Target, a DUF2917 domain-containing protein from Azovibrio restrictus: MKTLSFTLEHGKLLRLEGAQAWEVRCQGGALMLSGPWPLGDVELHPGQSCTLPTAGLVLAEAWGASRLSLAPPADQPLRRSFAAAHVFQCS
Starting binder, a nanobody numbered sequentially along the chain: QVQLQESGGGLVQAGGSLRLSCAASGNTSGLSLMGWYRQAPGKEREFVAAILGDVLTNYADSVKGRFTISRDNAKNTVYLQMNSLKPEDTAVYYCASILLGYWGQGTQVTVSS

This is the structural model for those sequences.
Amino acid sequence: MKTLSFTLEHGKLLRLEGAQAWEVRCQGGALMLSGPWPLGDVELHPGQSCTLPTAGLVLAEAWGASRLSLAPPADQPLRRSFAAAHVFQCS
Amino acid sequence: QVQLQESGGGLVQAGGSLRLSCAASGNTSGLSLMGWYRQAPGKEREFVAAILGDVLTNYADSVKGRFTISRDNAKNTVYLQMNSLKPEDTAVYYCASILLGYWGQGTQVTVSS
């Protein structure tokens, strides 16, 4: 699967379920992510990303006109998924 | 678990149109990112279109301007409107719940020259 990108209007709220080990990246604007522990509340600015540690519901809100990309858990055996090590990674 | 069932495939002449449907049933929570992929004989499956939420779309370059993905959440159904079809669009088309990794069984689209 390929990385998918979307443009969001200010205040757009998205529901992401089942996205454990997927990478959410901000490519423009700002994204506020909220979800169950260990994610909590994470703010992404352009160039920043977060590998989602949960298959549960994650909310993503656009602050200003924003751009979001979703990258699948590629063929890499360990993208530091929540299930593998409780490792939570944003950068 | 979710079940995805495609329909609407068939044989059509180049330049023609088809509309594919993907009905979702079972546990339909978590279907926020839905898409269409296709696989021609002897080739790898390739991305066609995705819809996130109600209106956010992304298309492969080869189909932009010709294909439109949409959804009707009341019916738990995703559509692919395919216009200006070319022989190169001939493939089995699969509906997918992209985040969850579930696939439909596929529907054949054949575009004759």
């Amino acid at each position: 699967m390929k990385t998918l990108s979307f443009t969001l209007e200010h205040g757009k709220l998205l529901r992401l379920e089942g996205a454990q080990a997927w990478e959410v990246r901000c490519q423009g604007g700002a994204l506020m992510l909220s979800g169950p522990w260990p994610l909590g509340d994470v703010e992404l600015h352009p160039g920043q990303s977060c590998t989602l540690p949960t298959a549960g519901l994650v909310l993503a809100e656009a602050w200003g006109a924003s751009r979001l990309s979703l990258a699948p858990p590629a063929d890499q055996p360990l993208r530091r998924s929540f299930a593998a090590a409780h490792v939570f990674q944003c950068s | 678990q979710v079940q995805l069932q495609e329909s609407g495939g068939g044989l059509v002449q180049a330049g023609g149109s088809l509309r594919l449907s993907c009905a979702a049933s079972g546990n339909t929570s978590g279907l926020s990112l839905m898409g269409w992929y296709r696989q021609a004989p002897g080739k790898e499956r390739e991305f066609v279109a995705a819809i996130l939420g109600d209106v956010l779309t992304n298309y492969a370059d080869s189909v932009k301007g010709r294909f439109t993905i949409s959804r009707d959440n009341a019916k738990n159904t995703v559509y692919l409107q395919m216009n200006s079809l070319k022989p190169e669009d001939t493939a089995v088309y699969y509906c997918a719940s992209i985040l969850l990794g579930y696939w439909g069984q596929g529907t054949q689209v054949t575009v004759s020259s």

Every structure and every binding result given here was computed by a model; none was measured in a laboratory.

It was binding to the target that was assessed for the S29Y, L100F variant; the variant was predicted to bind less strongly than the incumbent, here the starting binder. Position 29 lies in CDR1, where Ser29 had made only marginal contact with the target's Glu17; Tyr29 settled against that residue. Position 100 lies in CDR3, and Phe100 kept the contact with the target's Gly18 that Leu100 had made. Elsewhere on the binder, Ser32 gained contact with Leu16, Leu52 gained contact with Leu70, and the backbone of Leu99 formed a hydrogen bond to Trp22. The contacts therefore do not explain the decline, and the two edits were not separated. Neither was carried forward.

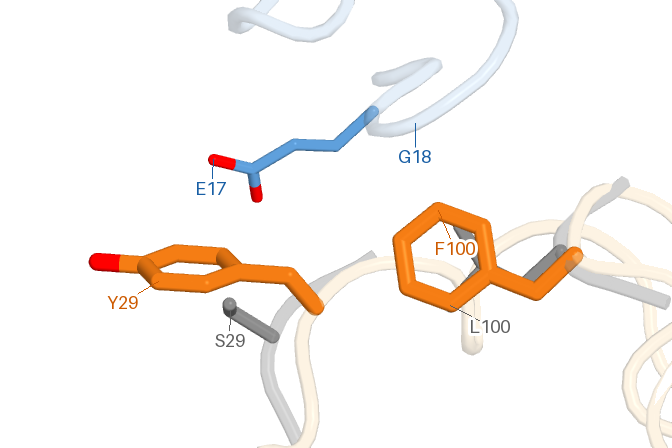
Close-up of S29Y and L100F near the target's Glu17 and Gly18, with the old side chains in gray, the new ones in orange and the target's residues in blue. Only one of the repeated predictions is pictured each time, with dashes for its possible hydrogen bonds; a bond that most other predictions lack is treated as absent in the text.

N58S and L99F on the binder: predicted binding up vs. the incumbent. Position 58 is in CDR2. Asn58 had hydrogen-bonded through its side chain to the backbone of the target's Ser5 while resting on Phe6; in the new model Ser58 kept only the Phe6 contact. Position 99 is in CDR3. Leu99 had touched Ala19 and Trp22, whereas Phe99 reached Leu16, Gly18, Ala19, Trp22 and Leu70. Leu52 lost its contact with Leu14. The broader nonpolar contact of the larger aromatic side chain at 99 may have contributed, but the edits came together and neither can be credited alone. Both were carried forward.

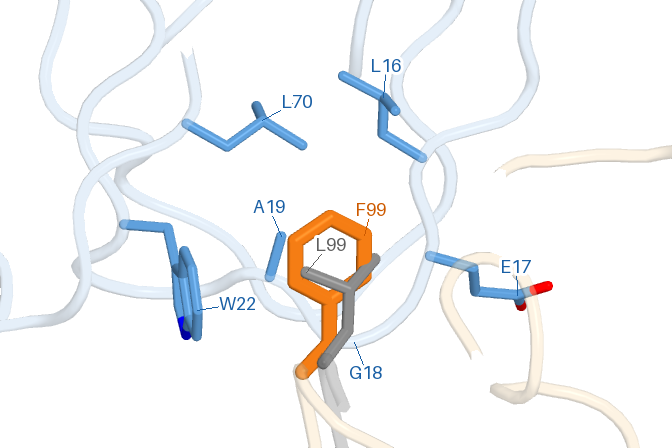
Close-up of L99F with the target's Leu16, Glu17, Gly18, Ala19, Trp22 and Leu70.

Affinity annotation (L56T): a predicted improvement over the incumbent. Position 56, in CDR2, faces the strand residues of the target. Leu56 had lain against Phe6, Leu8 and Leu14, and Thr56 retained only Phe6. The neighboring binder residue Leu52 regained contact with Leu14, which may have offset part of the loss. On its own contacts the smaller, more polar threonine did less than leucine, so the model's contacts do not fully account for the gain. Because this was a single edit, however, the gain belongs to it. L56T was carried forward.

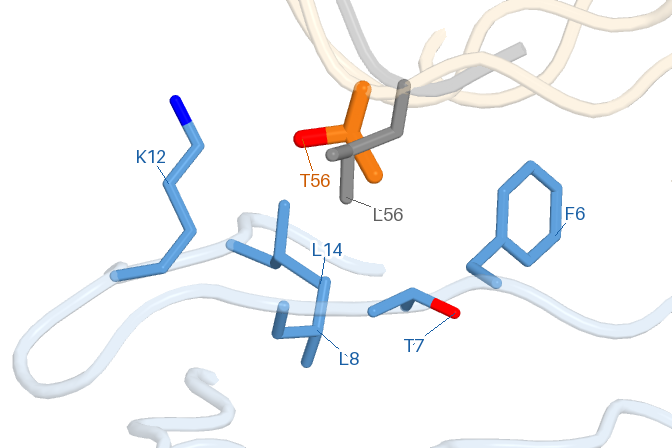
Close-up of L56T with the target's Phe6, Thr7, Leu8, Lys12 and Leu14.

Flagging L100Y: probably indistinguishable from the incumbent, by prediction. Leu100, in CDR3, had made slight contact with the target's Gly18. Tyr100 sat more firmly against Gly18 and added Glu17. The larger aromatic side chain thus found more to touch without any predicted benefit, and the contacts give no reason for that. The incumbent kept Leu100.

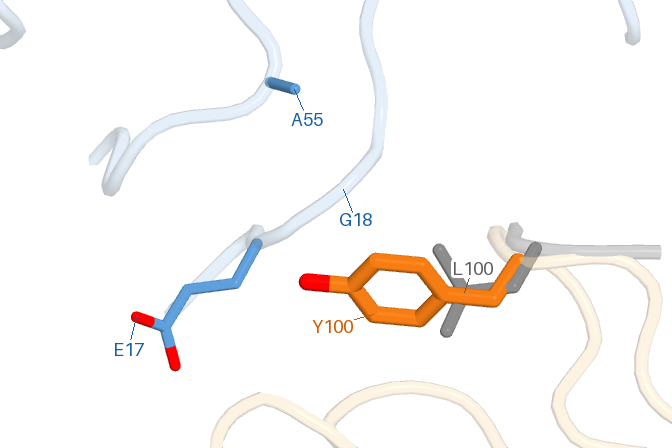
Close-up of L100Y with the target's Glu17, Gly18 and Ala55.

It was again binding to the target that was assessed, now for the A50M variant; the variant was predicted to bind far less strongly than the incumbent. Position 50 is in CDR2, close to the target's Leu4 and Phe6. Ala50 had only grazed both residues, while Met50 made full contact with them. Around it, other binder residues lost ground: Leu33 left Phe6, Phe47 left Leu4, and Ser58 lost its side-chain hydrogen bond to the backbone of Ser5, a bond present in this model of the incumbent. A likely reading is that methionine was too large for the space alanine had occupied and displaced its neighbors. Ala50 was retained.

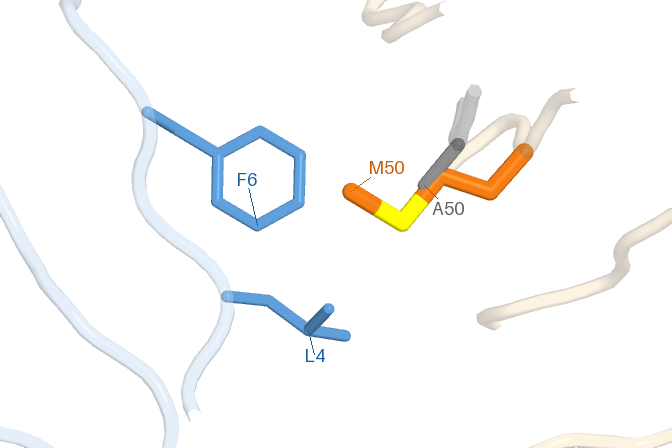
Close-up of A50M with the target's Leu4 and Phe6.

S32R and A50P on the binder: predicted binding far down vs. the incumbent. Ser32, in CDR1, had used its side chain to hydrogen-bond to the backbone of the target's Arg15 and Glu17. Arg32 gave up those bonds, touched Arg15, Leu16 and Glu17, and formed a salt bridge with Glu17, but it also placed a positive charge near that of Arg15. In CDR2, Pro50 contacted Phe6, which Ala50 had only grazed. Leu33, Thr56 and Ser58 all lost Phe6, while new contacts appeared from Leu33 to Trp22, Tyr37 to Met1 and Val55 to Phe6. The repulsion between like charges may have outweighed the salt bridge, although this variant could not separate S32R from A50P. Neither edit was kept.

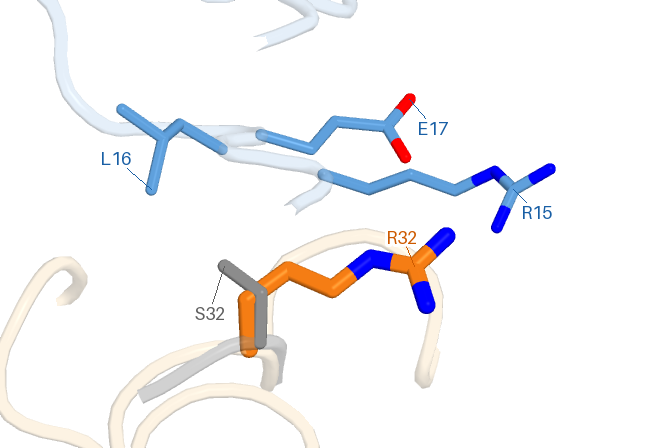
Close-up of S32R with the target's Arg15, Leu16 and Glu17.

Affinity annotation (S32R): a large predicted decline from the incumbent. This variant carried the CDR1 edit alone. Ser32's side-chain hydrogen bonds to the backbone of Arg15 and Glu17 were again lost, and Arg32 lay against both residues with its charge close to that of Arg15. This time no salt bridge with Glu17 appeared. Like-charge repulsion, together with the lost hydrogen bonds, plausibly explains the result. S32R was thus sufficient by itself for a large predicted loss, and the separate effect of A50P stayed unresolved. Ser32 remained in the incumbent.

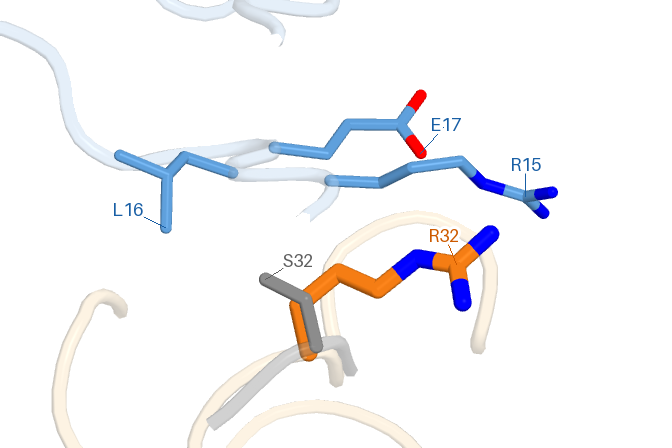
Close-up of S32R as a single edit with the target's Arg15, Leu16 and Glu17.

Flagging T56L and S58D: probably looser than the incumbent, by prediction. Both positions are in CDR2. Thr56 had touched Phe6, and Leu56 extended that contact to Leu8 and Leu14. Asp58 kept the side-chain hydrogen bond to the backbone of Ser5 and the contact with Phe6 that Ser58 had made, and added a salt bridge with the target's Lys2. Phe47 gained Lys2 and Ala50 gained Leu4, while Ile98 lost Leu4. Most of the listed changes were gains, so the contacts do not explain the decline. T56L reversed an edit that had been predicted to help, which makes it a possible cause, but the pair was not separated. The incumbent kept Thr56 and Ser58.

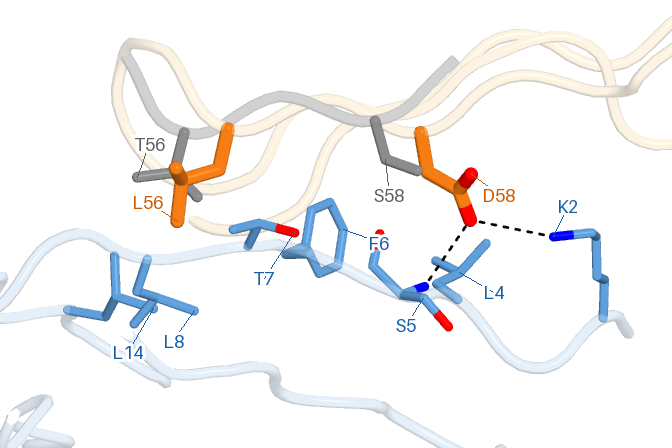
Close-up of T56L and S58D with the target's Lys2, Leu4, Ser5, Phe6, Thr7, Leu8 and Leu14.

Binding to the target was next assessed for the L52V variant; the variant was predicted to bind less strongly than the incumbent. Leu52, in CDR2, had rested against Phe6, Leu14 and Leu16. Val52 held on to Phe6 and Leu14 but no longer reached Leu16. Valine is the smaller side chain, and the missing nonpolar contact is a reasonable explanation for the loss. Leu52 was retained.

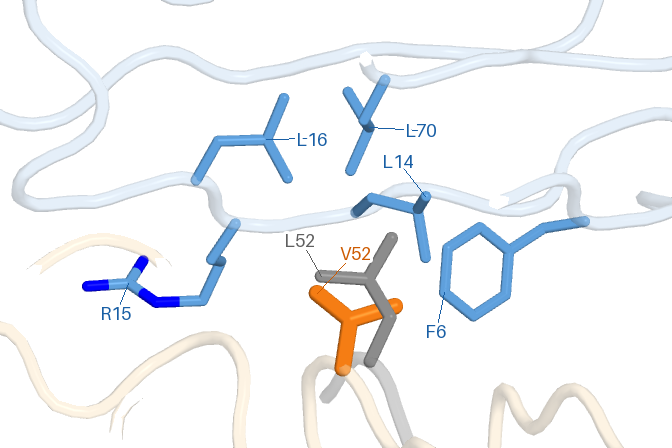
Close-up of L52V with the target's Phe6, Leu14, Arg15, Leu16 and Leu70.

G53N on the binder: predicted binding up vs. the incumbent. Gly53, in CDR2, had made no consistent contact with the target. Asn53 touched Leu14 and Arg15, and its side chain hydrogen-bonded to the backbone of Arg15. Nearby, Val55 gained contact with Lys12 and Leu14, and the side chain of Thr56 formed a hydrogen bond to the backbone of Thr7. Glycine has no side chain to offer, so the polar group of asparagine probably supplied an interaction that had been missing. G53N was carried forward.

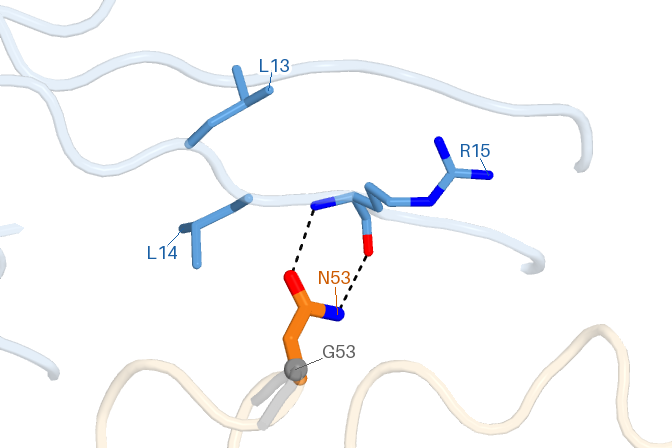
Close-up of G53N with the target's Leu13, Leu14 and Arg15.

Affinity annotation (T56G): a large predicted decline from the incumbent. In CDR2, Thr56 now touched Phe6 and Leu8 and hydrogen-bonded through its side chain to the backbone of Thr7. Gly56 kept only a trace of contact with Phe6. Ala50 also lost Phe6, Val55 lost Lys12, and Ser58 lost its hydrogen bond to the backbone of Ser5; a new contact between Leu52 and Leu70 was the only gain. The simplest inference is that removing the side chain removed both its nonpolar contact and its hydrogen bond. Thr56 stayed.

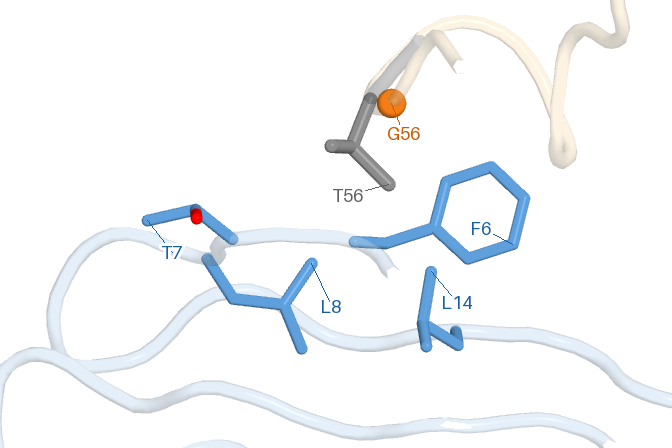
Close-up of T56G with the target's Phe6, Thr7, Leu8 and Leu14.

Flagging A50I: probably much looser than the incumbent, by prediction. In CDR2, Ala50 had rested on Phe6, and Ile50 kept that contact while adding Leu4. Other binder residues lost contacts in exchange: Phe47 with Leu4, Asn53 with Leu14, and Leu100 with Gly18. As with methionine at this position, a larger nonpolar side chain touched more of the target itself while its neighbors touched less, which suggests limited room. Ala50 was kept.

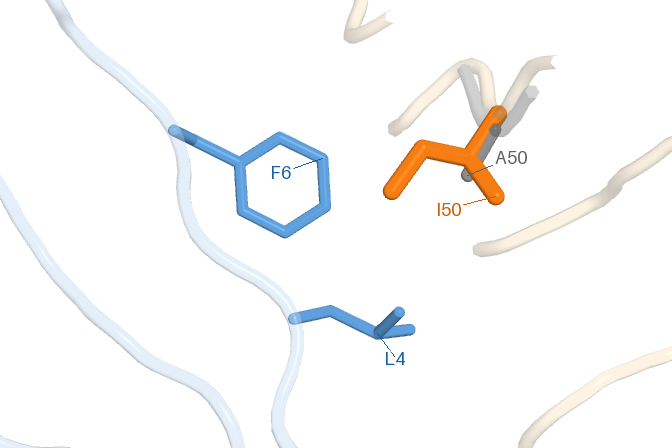
Close-up of A50I with the target's Leu4 and Phe6.

For the G101E variant, too, it was binding to the target that was assessed; the variant was predicted to bind about as strongly as the incumbent. Gly101, in CDR3, had made slight contact with the target's Met1, and Glu101 made a fuller one. No other contact changed. The added negative charge found no charged partner in the model, which may be why it made little difference. The incumbent kept Gly101.

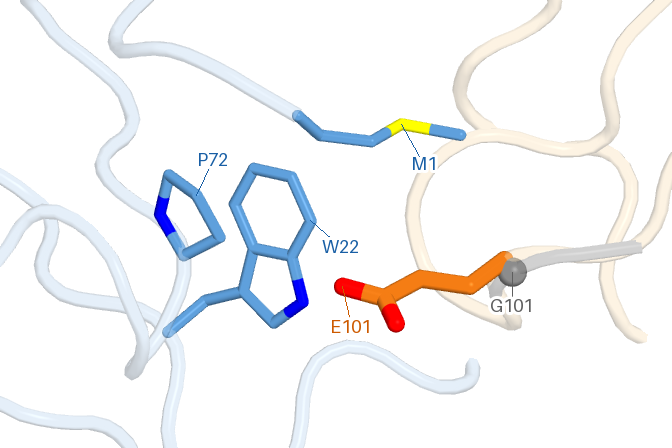
Close-up of G101E with the target's Met1, Trp22 and Pro72.

A96W and F99W on the binder: predicted binding far down vs. the incumbent. Both positions are in CDR3. Ala96 had made no steady contact, and Trp96 came to rest on Met1. Phe99 had covered Leu16, Gly18, Ala19, Trp22 and Leu70, with a hydrogen bond from its backbone to Trp22; Trp99 kept only Gly18. Leu100 lost its own contact with Gly18. Tryptophan is larger than phenylalanine and may not fit where Phe99 had been, but the bulk added at 96 could equally have shifted the loop. The edits were not separated, and neither was kept.

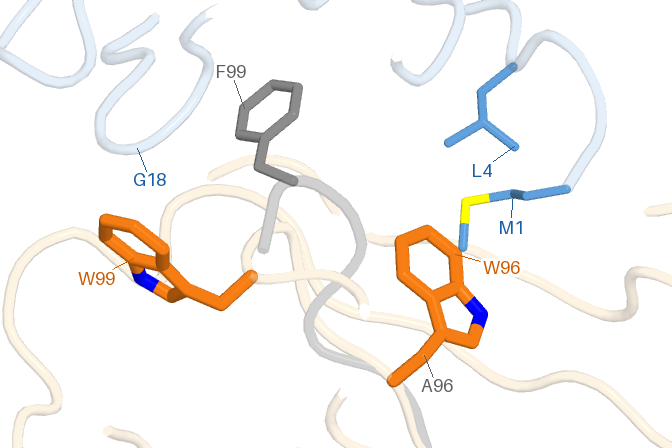
Close-up of F99W and A96W with the target's Met1, Leu4 and Gly18.

Affinity annotation (F99S): a large predicted decline from the incumbent. This edit replaced the CDR3 aromatic alone. Phe99's contacts with Leu16, Gly18, Ala19, Trp22 and Leu70, and its backbone hydrogen bond to Trp22, had no dependable counterpart, because the model did not place Ser99 with confidence. Serine is small and polar, so it probably could not replace the broad nonpolar contact of phenylalanine. Phe99 remained.

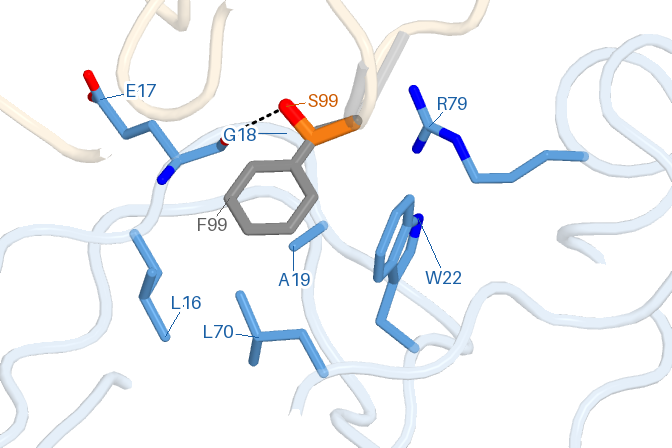
Close-up of F99S with the target's Leu16, Glu17, Gly18, Ala19, Trp22, Leu70 and Arg79.

Flagging S32R and F99V: probably much looser than the incumbent, by prediction. In CDR1, Ser32 had hydrogen-bonded through its side chain to the backbone of Arg15 and Glu17 and touched Leu16. In CDR3, Phe99 had held the same broad set of contacts as before. Neither Arg32 nor Val99 was placed reliably, so no new contacts can be described. S32R had already been predicted to be costly by itself in an earlier incumbent, which may account for much of the loss; what F99V added is unknown. Both edits were dropped.

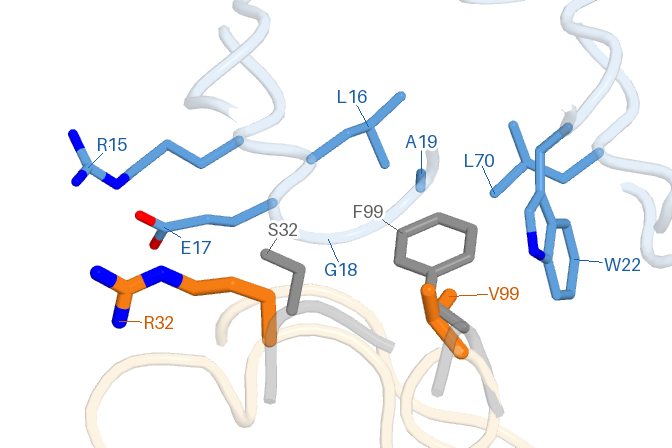
Close-up of F99V and S32R with the target's Arg15, Leu16, Glu17, Gly18, Ala19, Trp22 and Leu70.

Binding to the target was then assessed for the L52M variant; the variant was predicted to bind far less strongly than the incumbent. In CDR2, Met52 touched the same three target residues as Leu52: Phe6, Leu14 and Leu16. The losses lay around it. Ala50 left Phe6, Val55 left Leu14, and Thr56 lost its side-chain hydrogen bond to the backbone of Thr7. The residue's own contacts do not explain the result, though the differently shaped side chain may have disturbed its neighbors. Leu52 was kept.

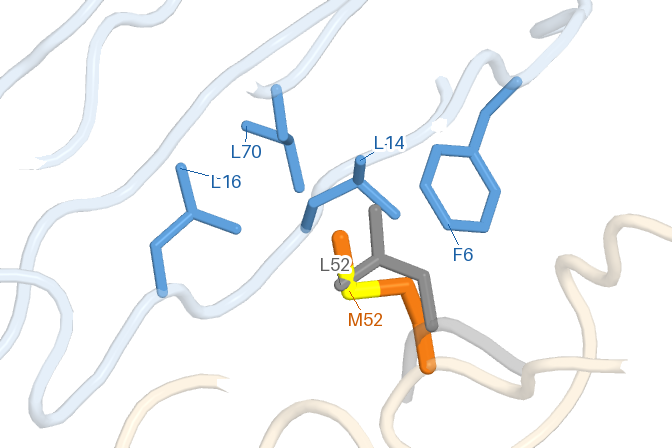
Close-up of L52M with the target's Phe6, Leu14, Leu16 and Leu70.

T57S on the binder: predicted binding flat vs. the incumbent. Position 57 is in CDR2, and both Thr57 and Ser57 made only slight contact with the target's Phe6. The edit removed one methyl group and kept the hydroxyl, a small change at a position that contributed little contact. The incumbent kept Thr57.

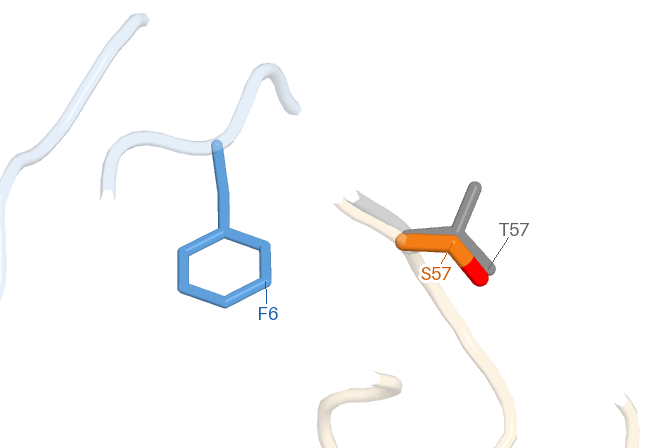
Close-up of T57S with the target's Phe6.

Affinity annotation (T56L): a predicted decline from the incumbent. This variant returned leucine to position 56 in CDR2 as a single edit. Leu56 touched Phe6 and Leu8, as Thr56 had, and added Leu14, but the side-chain hydrogen bond to the backbone of Thr7 disappeared. Leu33 gained Leu4, while Ala50 lost Phe6 and Val55 lost both Lys12 and Leu14. Leucine's side chain cannot hydrogen-bond, which probably explains part of the loss. Thr56 was retained.

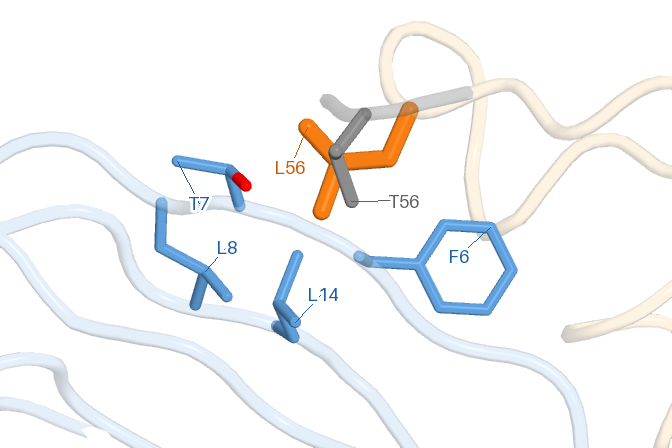
Close-up of T56L with the target's Phe6, Thr7, Leu8 and Leu14.

The overall best was therefore the incumbent established by G53N, which carried N58S, L99F, L56T and G53N relative to the starting binder. It was predicted to bind far more strongly than the start, with a confidently modeled interface.

Final binder: QVQLQESGGGLVQAGGSLRLSCAASGNTSGLSLMGWYRQAPGKEREFVAAILNDVTTSYADSVKGRFTISRDNAKNTVYLQMNSLKPEDTAVYYCASIFLGYWGQGTQVTVSS

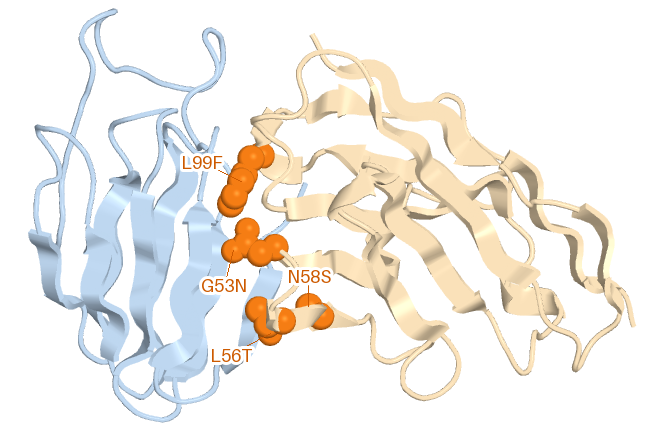
The whole final complex, with the target in pale blue, the binder in pale orange and the side chains that differ from the start shown as orange spheres.

The predictions favor a binder that covers the target's nonpolar surface, chiefly Phe6, Leu14, Leu16, Trp22 and Leu70, while its polar side chains hydrogen-bond to the exposed backbone of nearby residues. At position 99 they favor phenylalanine. Serine alone was far worse, and tryptophan and valine appeared only in far worse pairs, so the case against those two is less certain. At position 52 they favor leucine over both valine and methionine.

Among the polar positions, 56 favors threonine: leucine was worse and glycine far worse. Position 53 favors asparagine over glycine, and position 32 favors a small polar serine, since arginine beside the target's Arg15 was predicted to be very costly. Serine at 58 belongs to the best design, but its own effect was never isolated, nor was that of aspartate there.

Position 50 should stay small, as methionine and isoleucine were each far worse; proline was seen only alongside S32R. Positions 57, 100 and 101 tolerated T57S, L100Y and G101E with little predicted change, so they offer freedom more than gain. What to avoid is bulk at 50, positive charge at 32, and the loss of the side chain at 56 or of the aromatic at 99. Added contacts alone were a poor guide: several edits touched more of the target and were still predicted to bind less well, often when neighboring residues lost their hold.